A binder for the phage tail assembly chaperone of Pseudomonas faces a mixed chemical problem. The site spans loops, strands and helices, setting nonpolar side chains that favor burial beside charged and polar groups that need partners once water is displaced. Every effect on binding described here, like every structure, is predicted by computation rather than measured.

Target sequence: MSKNKIHYARNGFVVGVGEIPGSTNFVEVDGDEVQIALNSGKSASVVDGQIVITESRAGKWSEIRAARDLLLAGSDVEILKINDIEAISGHIDVELRQRLAQYRQDLRDLTTQSDPFNISWPTWSSI

Starting binder: SREARIDELFASKEETRDEKLAGVEPKVRRKVKAEVSKKLKSIKKKLISGSITLAEAVALLNQIEIKLDKIEEEAKKLANQ

Co-folded model of the target and the binder:
């Protein structure tokens, strides 16, 4: 069972694994779990003497932007459906179009939220 | 990547800065936040350029956090008076 040194800053953020010259603030752990997590782009912290592994903030934002882009693409289809309904009925539904435009704007503004791990997602309903 | 990990380290430090200053009087909080932000930017540039090592950068970051701890402690004492 290999031992690994997990080095961390005063706030607990894990800065590295292994031998780091000049670094004396570390804990020793069995196995490679932390090293594997860091190599995969995750983050780690020491909290109350225990190691907590999380997704990176940058990685989480990338995941969120990808999901948002899919929802925006889906909303393009909603625009086309509204166009068809209005062409058939001969009437323009201003309130529905305003709700869809606001939904699309809220999606574009998602990245102004501060915490990628606690995102408030806008929802869409044609009702 | 090394740059992404450095970004995560400094994002973590900015979050800790804000948490420790949350109870500080707003005028003092703004002044201290500006001073700390300038120091964080300087340390980050040096770490990215390689003019300091990771261990050296962490030591400097810990010194900043020790100062923030003292400021947080003083703010808590004033709130209890």
């Amino acid at each position: 069972m290999s031992k690994n040194k997990i080095h961390y800053a005063r706030n607990g953020f894990v800065v590295g694994v292994g031998e780091i010259p000049g670094s004396t603030n570390f804990v020793e752990v069995d196995g490679d779990e932390v090293q594997i997590a860091l190599n995969s782009g995750k983050s780690a912290s020491v909290v109350d003497g225990q190691i907590v592994i999380t997704e990176s903030r940058a990685g989480k934002w990338s995941e969120i932007r990808a999901a948002r882009d899919l929802l925006l693409a889906g909303s393009d289809v909603e625009i086309l459906k509204i166009n068809d309904i209005e062409a058939i009925s001969g009437h323009i539904d201003v309130e529905l179009r305003q709700r869809l435009a606001q939904y699309r704007q809220d999606l574009r503004d998602l990245t102004t939220q501060s915490d990628p791990f606690n995102i408030s997602w806008p929802t869409w309903s044609s009702i | 990547s090394r740059e992404a990990r450095i970004d995560e380290l400094f994002a973590s430090k900015e979050e800790t800065r804000d948490e420790k200053l949350a109870g500080v009087e707003p005028k003092v909080r703004r002044k201290v936040k500006a001073e700390v932000s300038k120091k964080l930017k300087s340390i980050k540039k040096k770490l990215i350029s390689g003019s300091i090592t990771l261990a050296e950068a962490v030591a400097l970051l810990n010194q900043i956090e020790i100062k923030l701890d003292k400021i947080e402690e003083e703010a808590k004492k004033l709130a209890n008076q």

The binder meets the target with helices 1 and 3. Each mutant is made from, and compared with, the baseline, meaning the best binder so far.

Problem: What does S12N/V58L do?

Solution: Computed binding goes down. In the baseline, binder Ser12 on helix 1 hydrogen-bonds to target Asn11 and touches Phe13, while binder Val58 on helix 3 rests on target Ala9 and Val15. The mutant has no reliable pose. Added bulk may be responsible, but neither change is isolated.

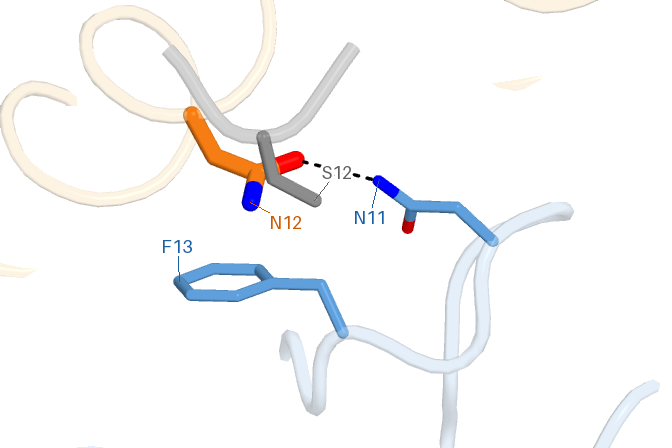
S12N beside target Asn11 and Phe13, with the old side chain gray, the new one orange and target residues blue. The close-ups each come from a single predicted structure, whose polar contacts are dashed; the text goes by what most predictions agree on, which may be fewer bonds.

Problem: How does L54K fare?

Solution: Computed binding goes down sharply. Binder Leu54, on helix 3, lies against target Val15, and with lysine the docking becomes uncertain. Trading a nonpolar side chain for a charged one may be more than this particular baseline can absorb.

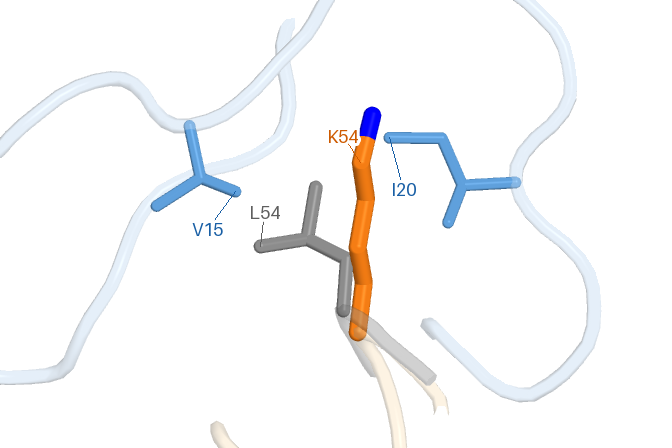
L54K laid onto the baseline pose, near target Val15 and Ile20.

Problem: What follows from S12Y?

Solution: Computed binding goes down, and no dependable pose emerges. Tyrosine keeps a hydroxyl but carries it beyond a large ring, probably too far out to reproduce serine's bond to target Asn11.

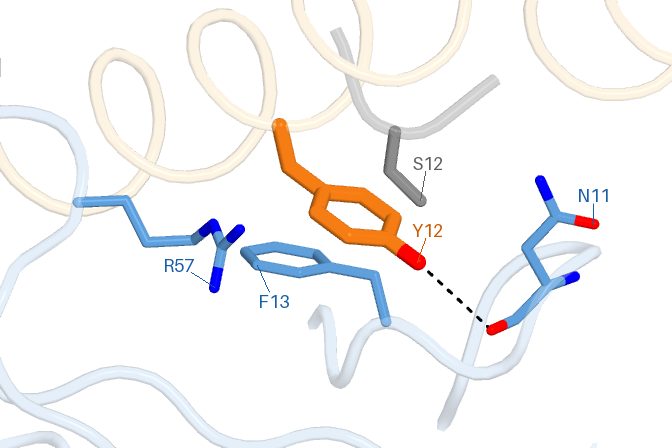
S12Y with target Asn11, Phe13 and Arg57.

Problem: What is the effect of N62Q?

Solution: Computed binding goes far down. Binder Asn62, on helix 3, touches target Arg10 and hydrogen-bonds to its backbone. The mutant cannot be placed with confidence; one extra methylene plausibly pushes the amide out of register.

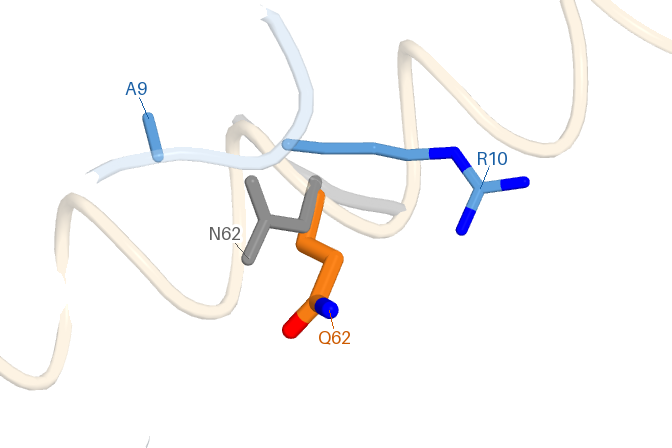
N62Q overlaid on the baseline pose, beside target Ala9 and Arg10.

Problem: How does R5F compare?

Solution: It sends computed binding steeply down. Binder Arg5, on helix 1, leans on target Leu38. Phenylalanine might seem a reasonable partner for leucine, yet the mutant finds no settled pose, and the contacts do not explain why.

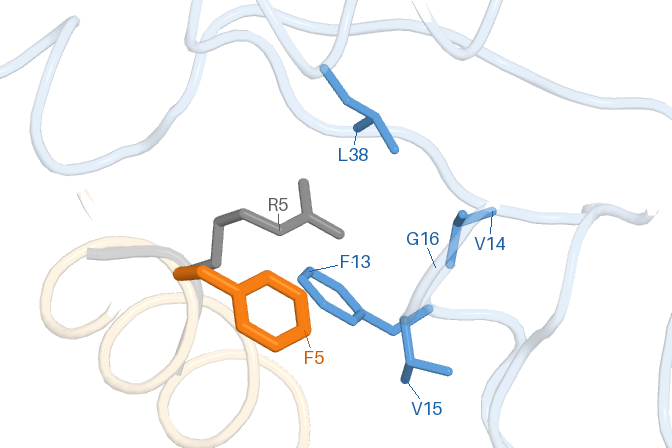
R5F on the baseline pose, with target Phe13, Val14, Val15, Gly16 and Leu38.

Problem: What happens with A55L?

Solution: Computed binding goes down a long way. Binder Ala55, on helix 3, sits against the target loop at Gly22 and Ser23. The mutant's placement is uncertain, but a spot that fits a methyl group may lack room for leucine.

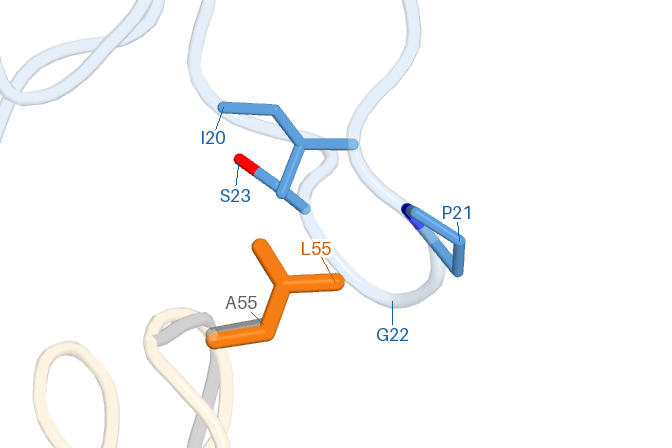
A55L laid onto the baseline pose, by target Ile20, Pro21, Gly22 and Ser23.

Problem: What does K13Q do?

Solution: Computed binding goes up sharply, and this mutant becomes the baseline. On helix 1, binder Lys13 only touches target Asn11, whereas Gln13 hydrogen-bonds to it. Binder Leu9 also gains contact with target Val15. An amide can both donate and accept hydrogen bonds, which may suit the target's asparagine better.

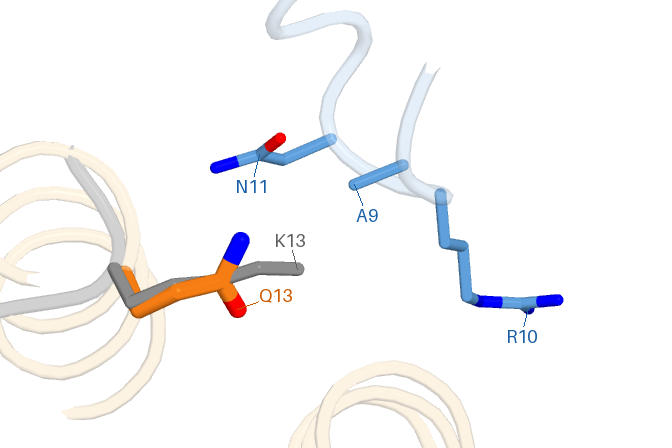
K13Q with target Ala9, Arg10 and Asn11.

Problem: How does V58W/E65S fare?

Solution: Computed binding goes down heavily, with no trustworthy pose. Tryptophan may overfill valine's place on target Ala9 and Val15. Serine may fall short where binder Glu65, on helix 3, lies along target Arg10 and Asn11 and bonds to the latter's backbone. Either could account for the loss.

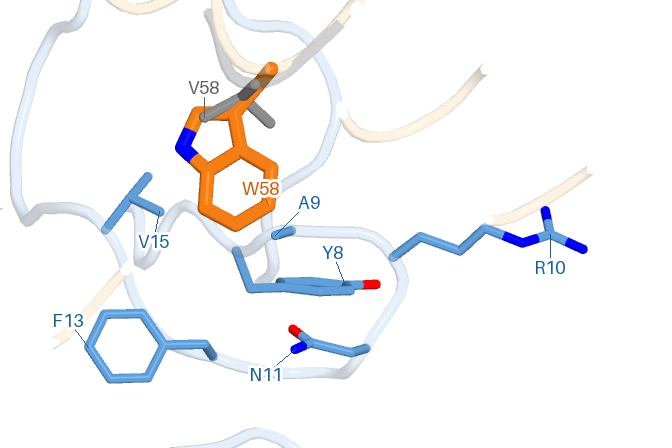
V58W on the baseline pose, near target Ala9, Arg10, Asn11, Phe13 and Val15.

Problem: What follows from L54M/I66V?

Solution: Computed binding holds about level, and the baseline stays. Binder Met54 keeps leucine's contact with target Val15, and binder Val66, on helix 3, keeps isoleucine's with target Arg10. Similar nonpolar side chains apparently do the same jobs.

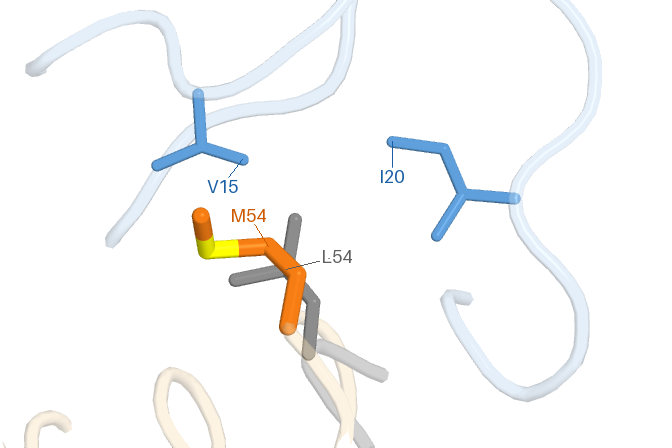
L54M beside target Val15 and Ile20.

Problem: What is the effect of S12A/T16W?

Solution: Computed binding goes far down. Binder Ser12 and Thr16, a turn apart on helix 1, both hydrogen-bond to target Asn11. Their replacements still touch the target but lose those bonds, and the bond from binder Gln13 goes too, as does binder Leu9's contact with target Val15. Stripping Asn11 of partners likely outweighs a new bond from binder Glu65 to the target Arg10 backbone.

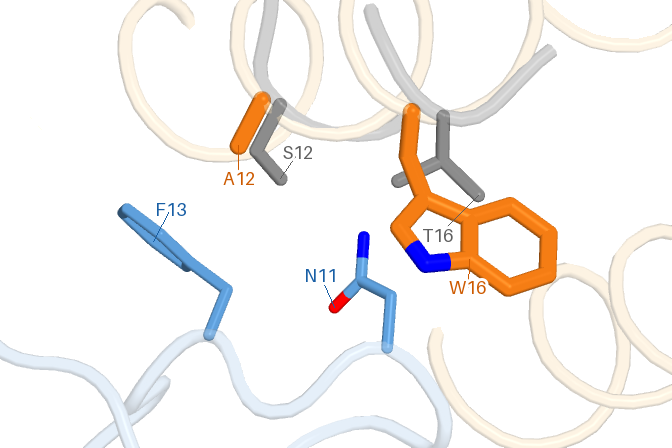
S12A/T16W with target Asn11 and Phe13.

Problem: How does D7E compare?

Solution: Computed binding is essentially unchanged, and the change is not kept. Neither acid at this helix 1 position makes lasting contact with the target.

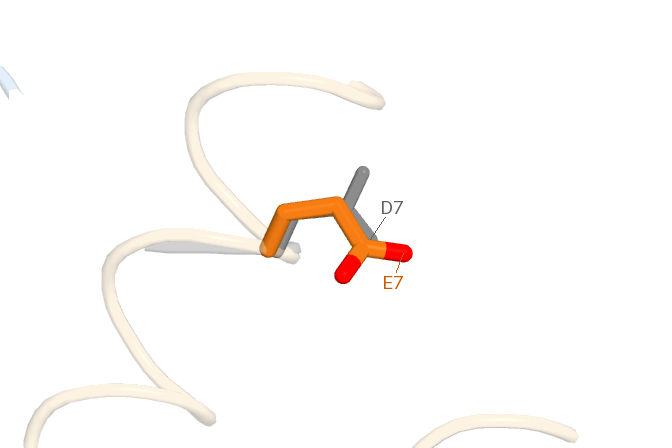
D7E, with no target residue near enough to draw.

Problem: What happens with V58T?

Solution: Computed binding stays about the same, so valine remains. Binder Thr58 still touches target Ala9, though no longer Val15. Threonine shares valine's branched shape, suggesting that size matters more here than strict hydrophobicity.

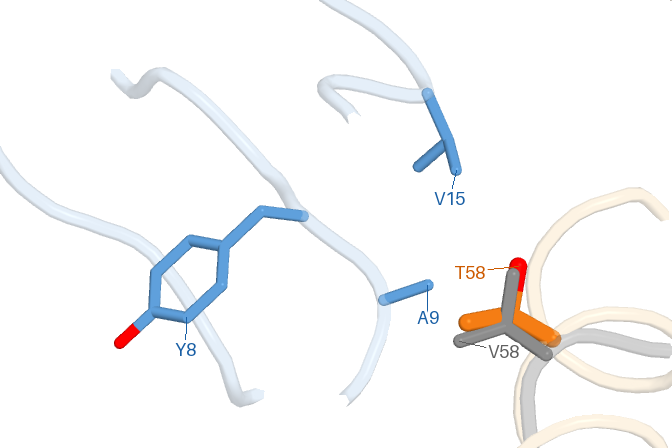
V58T near target Tyr8, Ala9 and Val15.

Problem: What does S12L/L54V do?

Solution: Computed binding goes down steeply. Binder Leu12 and Val54 still meet target Phe13 and Val15, respectively. However, target Asn11 loses its hydrogen bonds to binder positions 12, 13 and 16, and binder Glu8 loses one to the target Ala58 backbone. This points toward the loss of serine, although L54V may contribute.

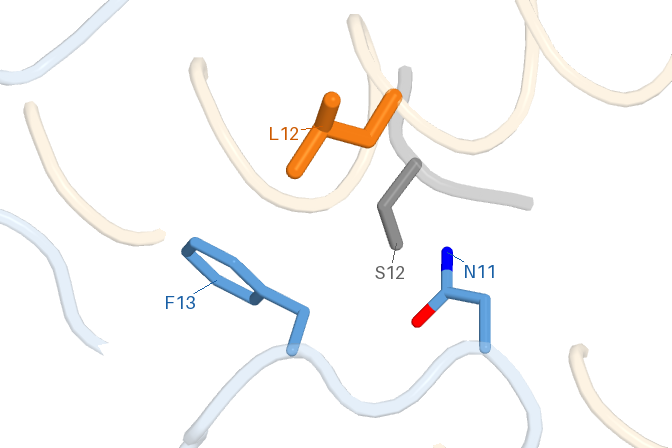
S12L beside target Asn11 and Phe13.

Problem: How does D69Y fare?

Solution: It takes computed binding far down, leaving the pose unresolved. Binder Asp69, on helix 3, forms a salt bridge with target Arg10. Neutral tyrosine cannot supply that charge pairing, which is the likely cost.

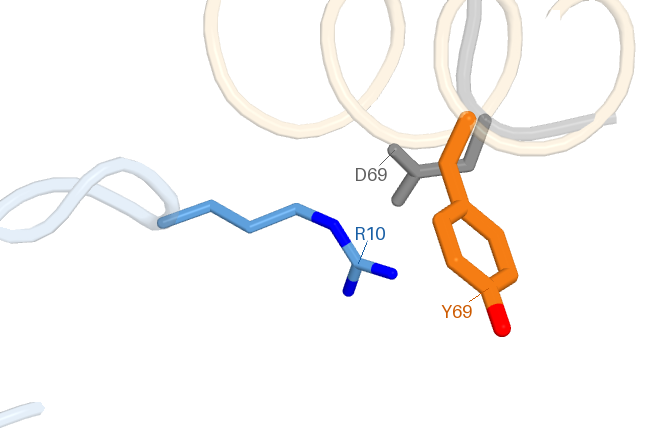
D69Y overlaid on the baseline pose, beside target Arg10.

Problem: What follows from A11V/L54K?

Solution: Computed binding goes up, and both changes join K13Q in the baseline. Binder Ala11, on helix 1, has no stable contact, but Val11 reaches target Arg57 and Ala58. Binder Lys54 still lies against target Val15 and now hydrogen-bonds to its backbone. Binder Arg5 gains a bond to the target Lys42 backbone, and binder Glu15 one to target Trp61, while the two contacts gained with K13Q disappear.

L54K alone sends the starting design's computed binding sharply down, so its effect seems to depend on context. Val11, Gln13 or both may provide the support it needs.

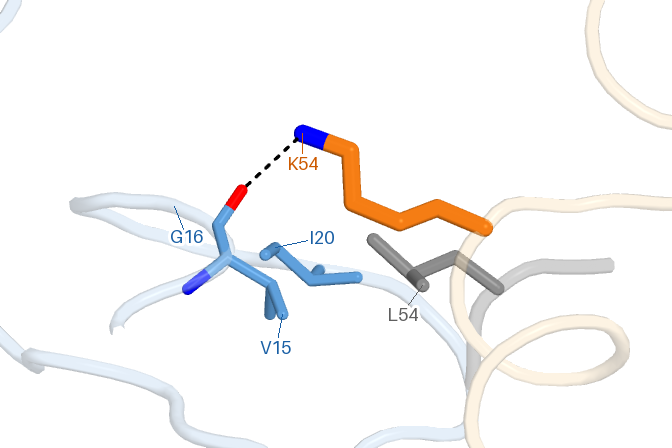
L54K with target Val15, Gly16 and Ile20.

Problem: What is the effect of E15Q/K54E?

Solution: Computed binding goes down by a large margin. Binder Glu15, on helix 1, has a salt bridge to target Arg57 and a hydrogen bond to Trp61; glutamine instead bonds to the target backbone at Gln113 and Ser114. Binder Glu54 leaves target Val15 and only grazes Ile20. Contacts also shift elsewhere, and either change could be costly.

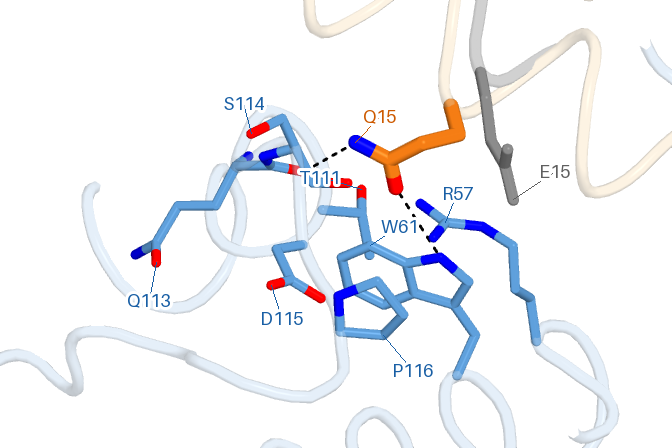
E15Q among target Arg57, Trp61, Gln113, Ser114 and Pro116.

Problem: How does E15Q/K54M compare?

Solution: Again computed binding goes far down. Binder Met54 touches target Val15 without lysine's backbone bond, binder Gln15 has no persistent contact, and binder Val11 loses target Arg57 and Ala58. The shared E15Q suggests that the negative charge matters, but both mutants also remove Lys54.

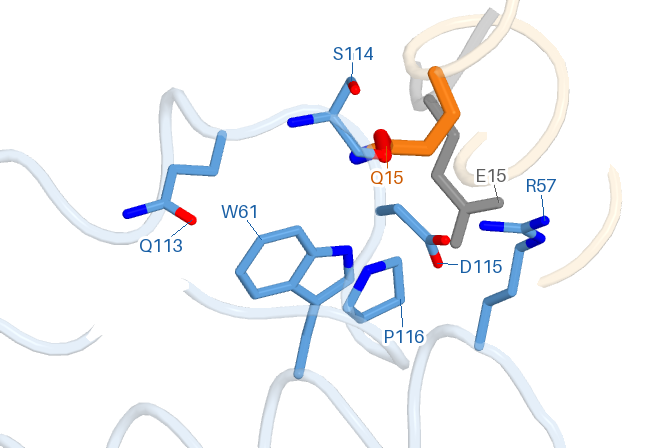
E15Q with target Arg57, Trp61 and Gln113 through Pro116.

Problem: What happens with E8P/L9P?

Solution: Computed binding goes down greatly. Binder Glu8 hydrogen-bonds to target Ser56 and the backbone of Arg57 and Ala58, and together with binder Leu9 covers target Phe13. Neither proline holds a contact, and the binder docks differently. Proline lacks a backbone NH, so the pair probably also distorts helix 1.

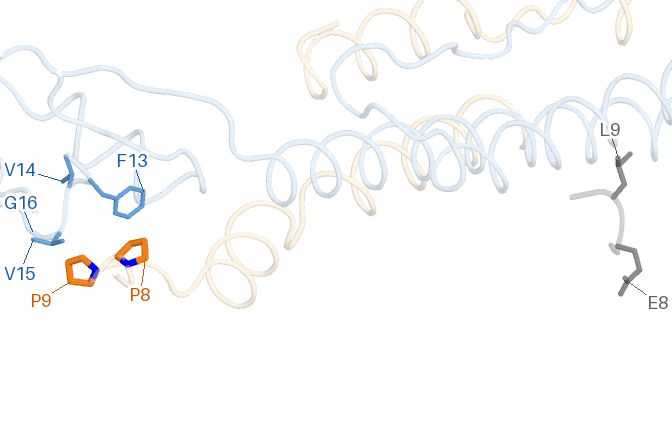
E8P/L9P with the old binder laid onto the new pose, near target Phe13, Val14, Val15 and Gly16.

The best design overall is A11V/K13Q/L54K, with computed binding far above the start and a confidently predicted interface.

Final binder: SREARIDELFVSQEETRDEKLAGVEPKVRRKVKAEVSKKLKSIKKKLISGSITKAEAVALLNQIEIKLDKIEEEAKKLANQ

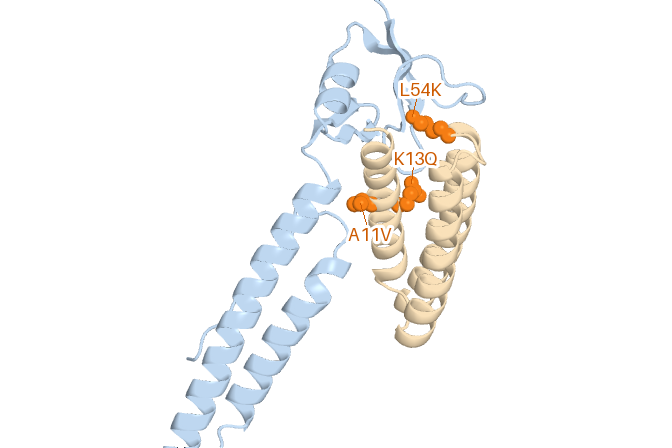
The final complex, with the target pale blue, the binder pale orange and side chains that differ from the start as orange spheres.

On binder helix 1, the predictions favor small hydroxyl side chains at 12 and 16 for target Asn11, and glutamates at 8 and 15 for the region around target Arg57 and Trp61. Binder Arg5, Leu9 and Val11 supply packing alongside them. Glutamine is preferred to lysine at 13, although its hydrogen bond is absent from the final model.

On helix 3, they favor surrounding target Arg10 with binder Asn62, Glu65, Asp69 and a branched nonpolar residue at 66. Positions 55 and 58 do best with compact side chains. Position 54 should reach target Val15, using leucine, methionine or, in the company of Val11 and Gln13, lysine. The predictions discourage added bulk at 12, 55 and 58, a longer amide at 62, aromatic replacements at 5 and 69, loss of the interface acids, and prolines within helix 1.